Engineer: The surface our nanobody covers is a patch of helices and loops on a VapC family toxin, from a type II toxin-antitoxin system of Lichenihabitans.

The target sequence is MKAVLIDTHALAWGLYASRRLSNVARTTIGEAENVFVSPASLYEMAHKVRLGKWPEMAPFLPNLIDELVEQGIEMVQLDAKICVLAGSMAWPHRDPFDRLLATTALSHAVPIVSADSIFDGIVSRIW

The starting nanobody, numbered sequentially along its chain, is QVQLVESGGGLVQAGGSLRLSCTASGRTDSIAIMAWFRQAPGKEREFLATVIWATGRTYYMDSVKGRFTISRDKGKNTVYLQMDSLKPEDTAVYYCTAVDDDIEEYAYWGQGTQVTVSS

What lies on that patch?

Analyst: All structures and binding effects here are computed, and none is measured. The target's helices present Tyr16, Pro55, Pro59 and Phe60, along with the acidic Glu56, Glu67 and Glu70. Its loops supply Ser18, Arg19, Arg20 and Lys53. Each trial is compared with the current lead, initially the starting nanobody.

Engineer: What happens with Y59M in CDR2 together with D102N in CDR3?

Analyst: The pair is predicted to bind worse and is dropped. The binder's Tyr59 rests against the target's Phe60 and hydrogen-bonds to Glu67, while the Asp102 backbone bonds to the target's Arg20. The variant cannot be placed reliably, and neither substitution can be singled out.

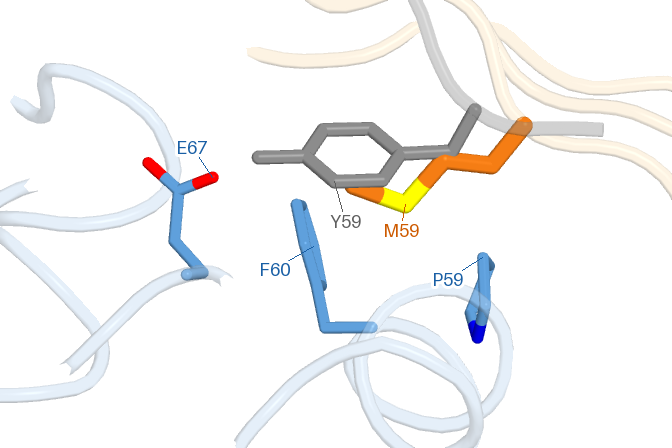
Y59M is shown near the target's Pro59, Phe60 and Glu67, with the old side chain gray, the new one orange and target residues blue. Each close-up shows one of several predicted models, with close polar atoms joined by dashes; the description keeps to bonds found in a majority of the models.

Engineer: And Y59L alone?

Analyst: It is predicted to be neutral, so the current lead stays. Leucine keeps the contact with the target's Phe60 but cannot hydrogen-bond to Glu67. That bond may be dispensable, although contacts also shift elsewhere.

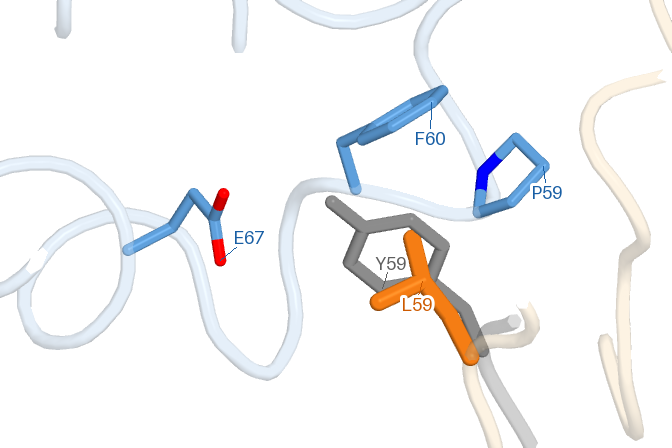
Y59L is shown with the target's Pro59, Phe60 and Glu67.

Engineer: How does S30D in CDR1 fare?

Analyst: Predicted affinity decreases, and it is not kept. Ser30 only grazes the target's Arg19. An acid near arginine sounds attractive, but the modelled complex becomes uncertain, and the contacts do not say why.

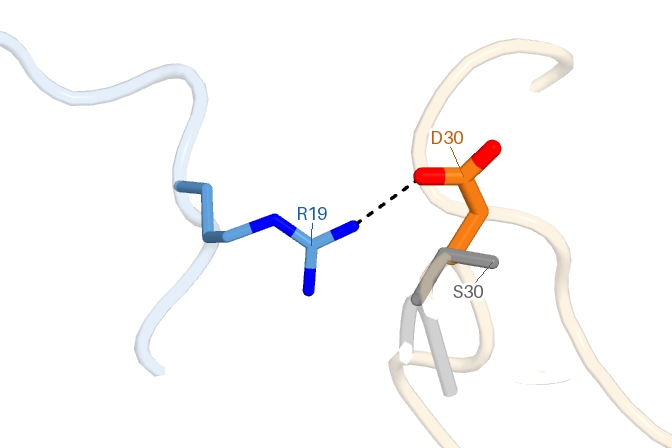
S30D is shown beside the target's Arg19.

Engineer: What about S30I with E104G in CDR3?

Analyst: This is predicted to be beneficial and becomes the current lead. Ile30, like serine, hardly meets the target's Arg19. Gly104 gives up glutamate's hydrogen bond to the target's Trp13 and salt bridge with Arg20. Elsewhere, the binder's Asp29 gains a salt bridge with Arg19, Arg27 comes near that same positive charge, and Asp102 loses its backbone bond to Arg20. Glycine may let the loop settle differently, but either substitution could be responsible.

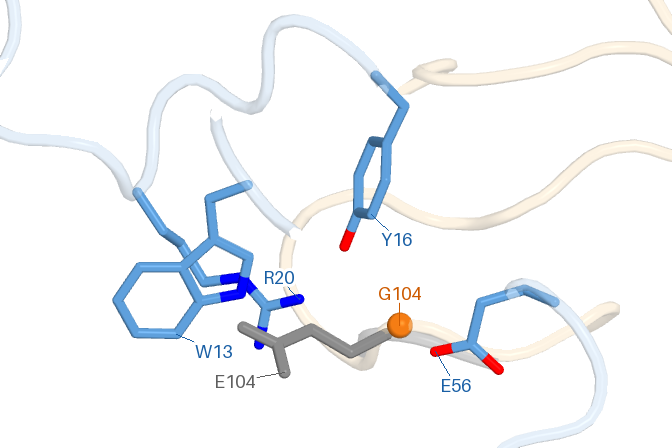
E104G is shown with the target's Trp13, Tyr16, Arg20 and Glu56.

Engineer: What does D101L do in CDR3?

Analyst: It is predicted to diminish binding and is set aside. Asp101 hydrogen-bonds to the target's Ser18 and the backbone of Arg19, and its own backbone bonds to Arg20. Leucine makes only a backbone-to-backbone bond with Arg19, and the binder shifts. This loop probably needs a polar partner.

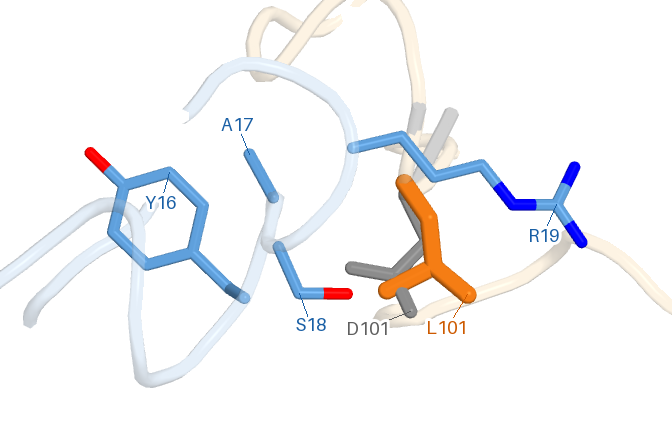
D101L is shown near the target's Ala17, Ser18 and Arg19, with the old binder laid onto the new pose.

Engineer: And Y106L, further along CDR3?

Analyst: That is predicted to be severely damaging, so tyrosine stays. Its ring lies against the target's Pro55 and Glu56, whereas the leucine variant has no dependable placement. A branched side chain may be a poor replacement for that flat surface.

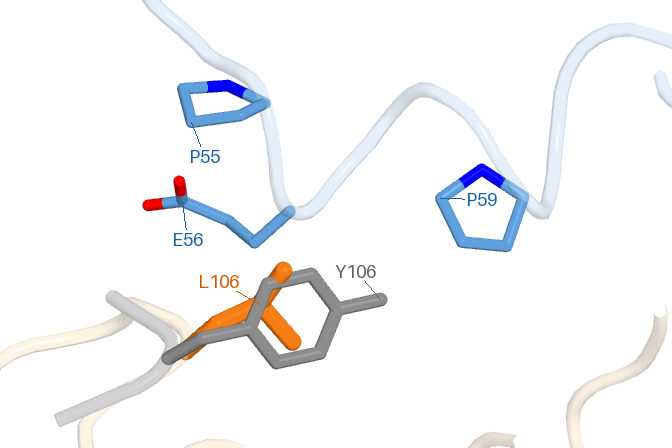
Y106L is shown with the target's Pro55, Glu56 and Pro59.

Engineer: What comes of I33M in CDR1?

Analyst: Predicted affinity increases greatly, and this becomes the current lead. Ile33 contacts the target's Tyr16 and Phe60. Methionine keeps both and also reaches Glu56, while the binder's Asp101 loses its backbone bond to Arg20. A longer, flexible, nonpolar chain plausibly fits better between the aromatic rings.

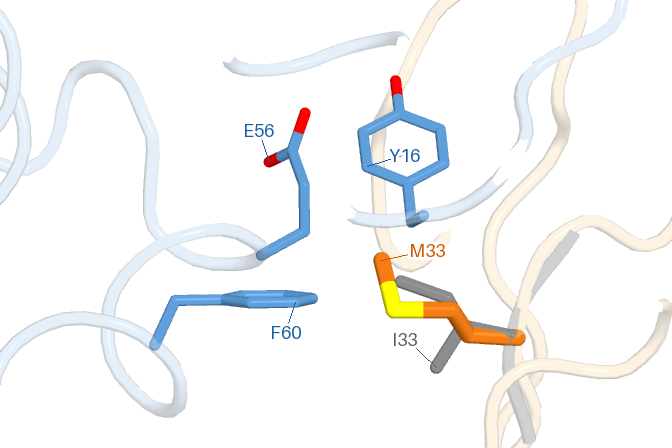
I33M is shown among the target's Tyr16, Glu56 and Phe60.

Engineer: How about D101I?

Analyst: It is predicted to bind far worse and is discarded. No trustworthy arrangement emerges. Like leucine, isoleucine lacks the oxygens that aspartate offers to the target's Ser18 and Arg19 backbone, which probably explains both results.

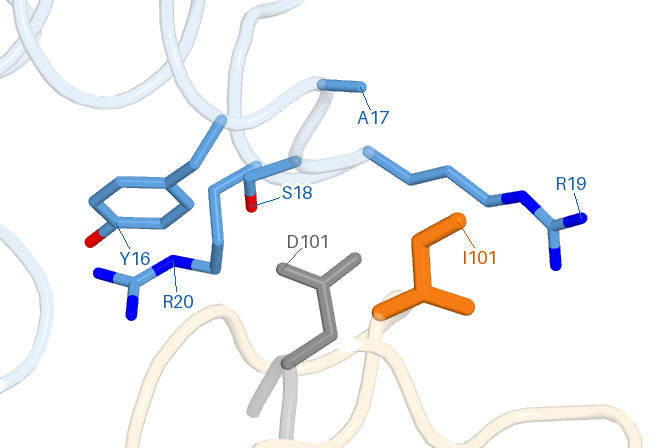
D101I is shown near the target's Ser18, Arg19 and Arg20.

Engineer: What is the effect of T55N in CDR2?

Analyst: It is predicted to be tolerated, with no real gain, and is not adopted. Both residues just brush the target's Ala17, suggesting a peripheral position. The binder's Asp101 regains its backbone bond to Arg20 without evident benefit.

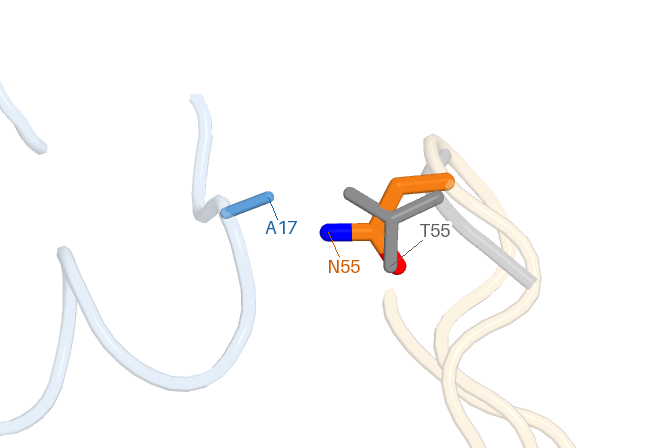
T55N is shown beside the target's Ala17.

Engineer: And I52Y with R57N, both in CDR2?

Analyst: Together they are predicted to be strongly deleterious, leaving the current lead unchanged. Ile52 sits against the target's Tyr16 and Phe60, and Arg57 forms salt bridges with Glu67 and Glu70. The variant's position is unresolved. Tyrosine may crowd the rings and asparagine lacks the charge, but these effects cannot be separated.

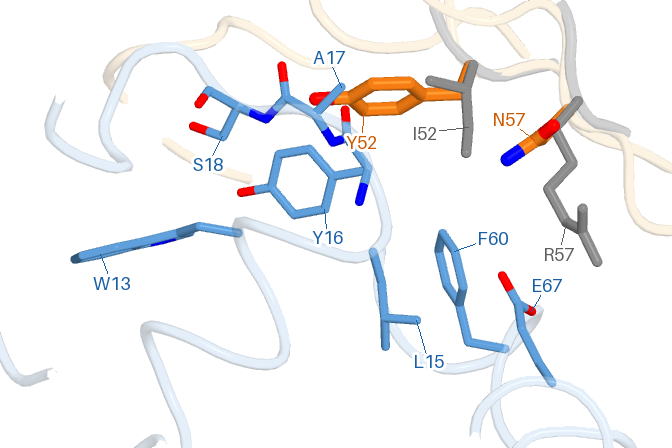
I52Y and R57N are shown near the target's Tyr16, Phe60 and Glu67, with the variant laid onto the earlier pose.

Engineer: What about I52V by itself?

Analyst: This one is predicted to be neutral, and isoleucine stays. The shorter valine still meets the target's Tyr16 but no longer reaches Phe60, so that contact seems nonessential here.

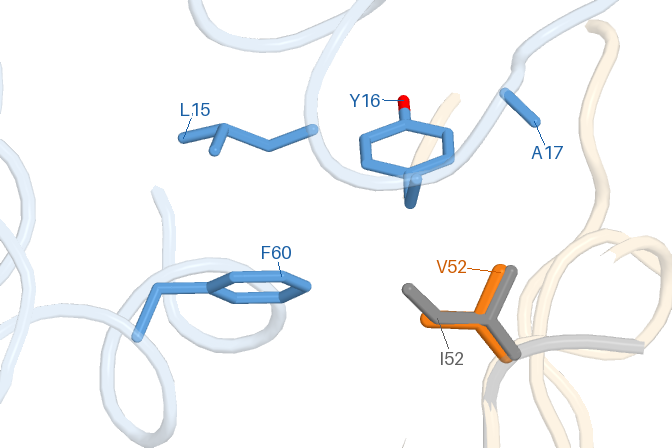
I52V is shown with the target's Tyr16 and Phe60.

Engineer: How does M33K do alongside E105R in CDR3?

Analyst: The combination is predicted to bind much worse and is dropped. Met33 nestles among the target's Tyr16, Glu56 and Phe60, while Glu105 only skims Glu56. The variant has no convincing fit. Placing lysine's charge among aromatic rings could be costly, though this trial does not isolate it.

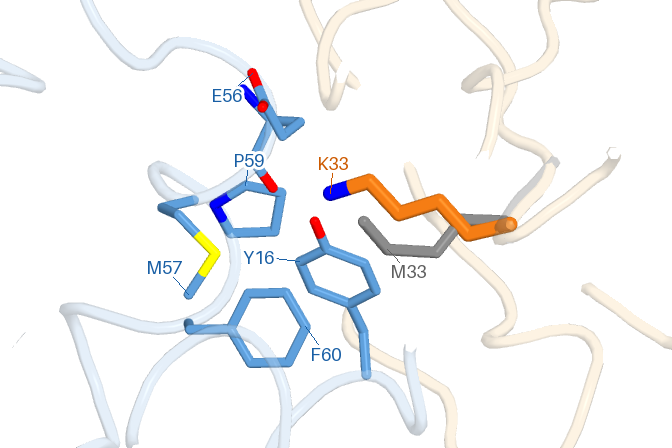
M33K is shown near the target's Tyr16, Glu56 and Phe60, with the variant laid onto the earlier pose.

Engineer: What happens with Y106F?

Analyst: It is predicted to diminish binding sharply and is not kept. Phenylalanine retains the contacts with the target's Pro55 and Glu56 and adds a backbone hydrogen bond to Glu56. Meanwhile, the binder's Asp101 replaces Asp29 in the salt bridge with Arg19. The missing hydroxyl may matter, but these contacts do not explain so large a loss.

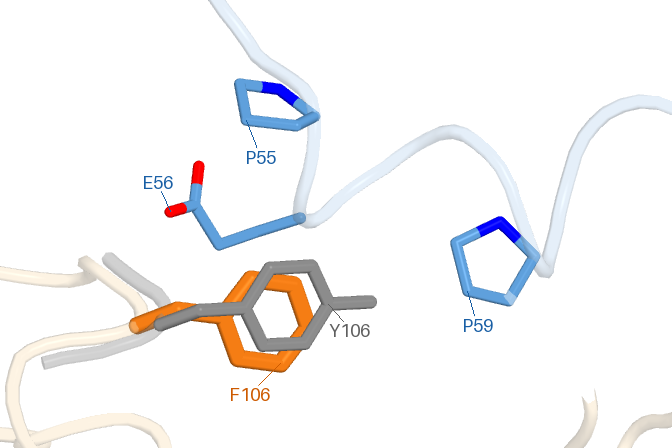
Y106F is shown with the target's Pro55, Glu56 and Pro59.

Engineer: And Y106N?

Analyst: Predicted affinity decreases steeply, so the current lead stands. Asparagine is polar but has no ring to lay against the target's Pro55 and Glu56, and the complex is poorly defined. Taken with leucine and phenylalanine, this suggests the site needs both ring and hydroxyl.

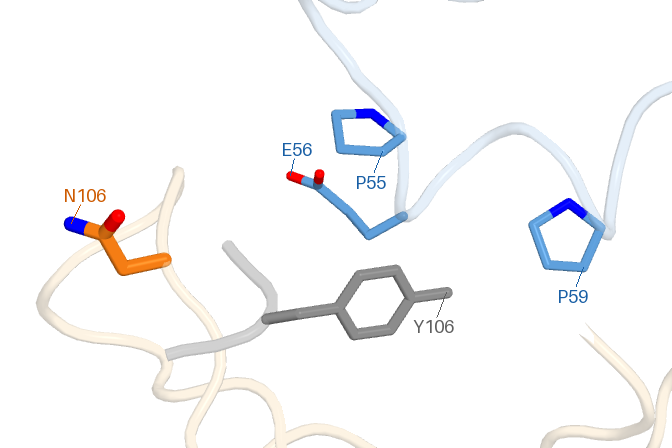
Y106N is shown near the target's Pro55, Glu56 and Pro59, with the variant laid onto the earlier pose.

Engineer: What does M33Y do?

Analyst: It is predicted to be highly damaging, and methionine stays. Tyrosine still touches the target's Tyr16 and Phe60, and trades methionine's side-on contact with Glu56 for a hydrogen bond to its backbone. The contacts alone do not explain the loss, but a rigid ring may suit this space less well than a flexible chain.

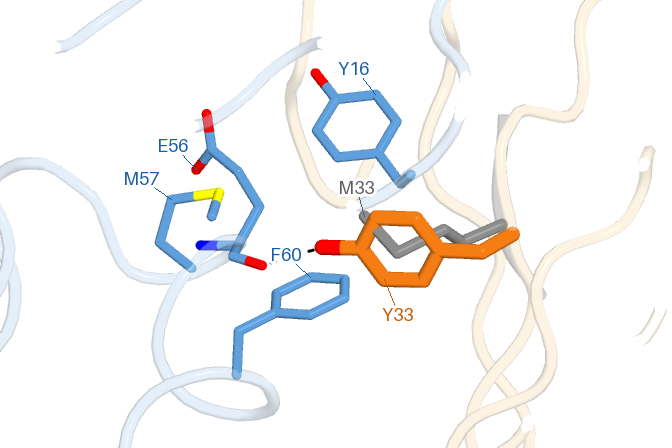
M33Y is shown among the target's Tyr16, Glu56, Met57 and Phe60.

Engineer: How about T50S with R57Y in CDR2?

Analyst: The pair is predicted to be very deleterious and is set aside. Thr50 leans on the target's Pro59, and Arg57 pairs with Glu67 and Glu70. The variant cannot be positioned with confidence. Both trials that remove Arg57 fare badly, hinting that its charge matters, but each includes another substitution.

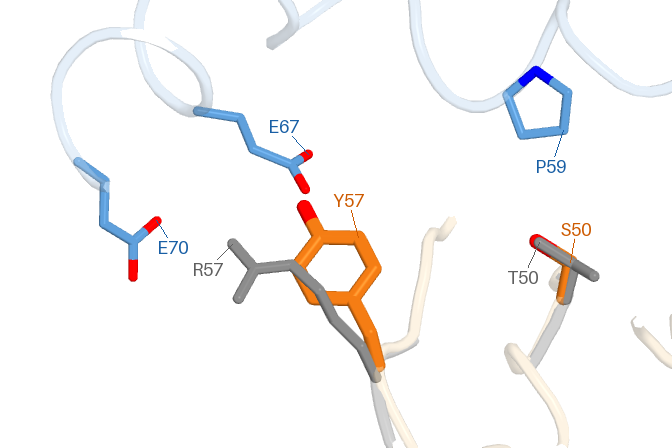
T50S and R57Y are shown near the target's Pro59, Glu67 and Glu70, with the variant laid onto the earlier pose.

Engineer: And E105K?

Analyst: It is predicted to boost binding and becomes the current lead. Glu105 barely meets the target's Glu56, whereas lysine hydrogen-bonds to the backbone of Lys53. The binder's Tyr106 gains a backbone bond to Glu56, and Met33 loses its contact there. Replacing an acid near Glu56 may also ease repulsion. This makes Lys33 the likelier problem in the M33K and E105R pair, although Arg105 is never tried alone.

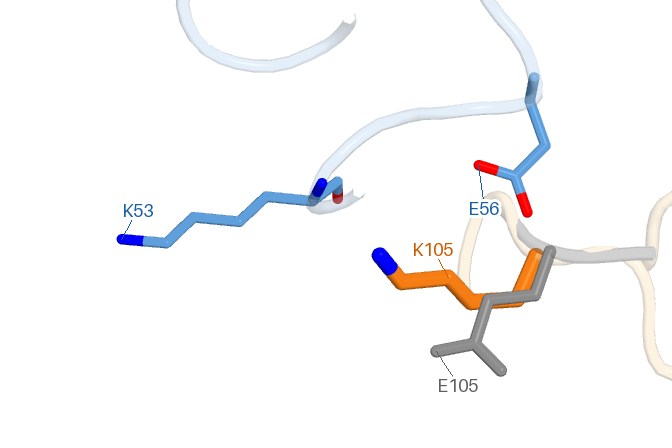
E105K is shown with the target's Lys53 and Glu56.

Engineer: Which design is best overall?

Analyst: The one carrying S30I, I33M, E104G and E105K. It is predicted to bind far better than the start, with a confidently modelled interface.

Its sequence is QVQLVESGGGLVQAGGSLRLSCTASGRTDIIAMMAWFRQAPGKEREFLATVIWATGRTYYMDSVKGRFTISRDKGKNTVYLQMDSLKPEDTAVYYCTAVDDDIGKYAYWGQGTQVTVSS

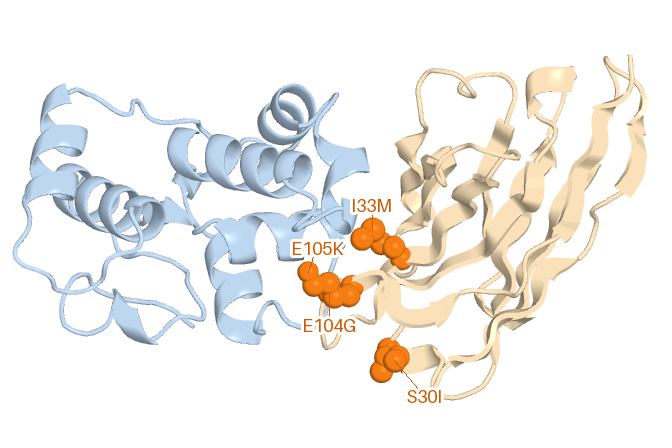
The final complex is shown with the target pale blue, the binder pale orange and the substituted side chains as orange spheres.

Engineer: So what does this target want from a binder?

Analyst: The predictions favor nonpolar side chains against the target's Tyr16 and Phe60: flexible methionine at binder position 33, and isoleucine or valine at 52. They favor aspartate at 101 for the target's Ser18 and Arg19 backbone, tyrosine at 106 over Pro55 and Glu56, and lysine at 105 reaching the Lys53 backbone. Arginine at 57, facing Glu67 and Glu70, looks worth keeping on weaker evidence. Ile30 and Gly104 are supported only as a pair, while position 59 accepts leucine and 55 accepts asparagine.

The predictions argue against nonpolar replacements at 101, aspartate at 30, tyrosine and possibly lysine at 33, and giving up tyrosine at 106, even for phenylalanine.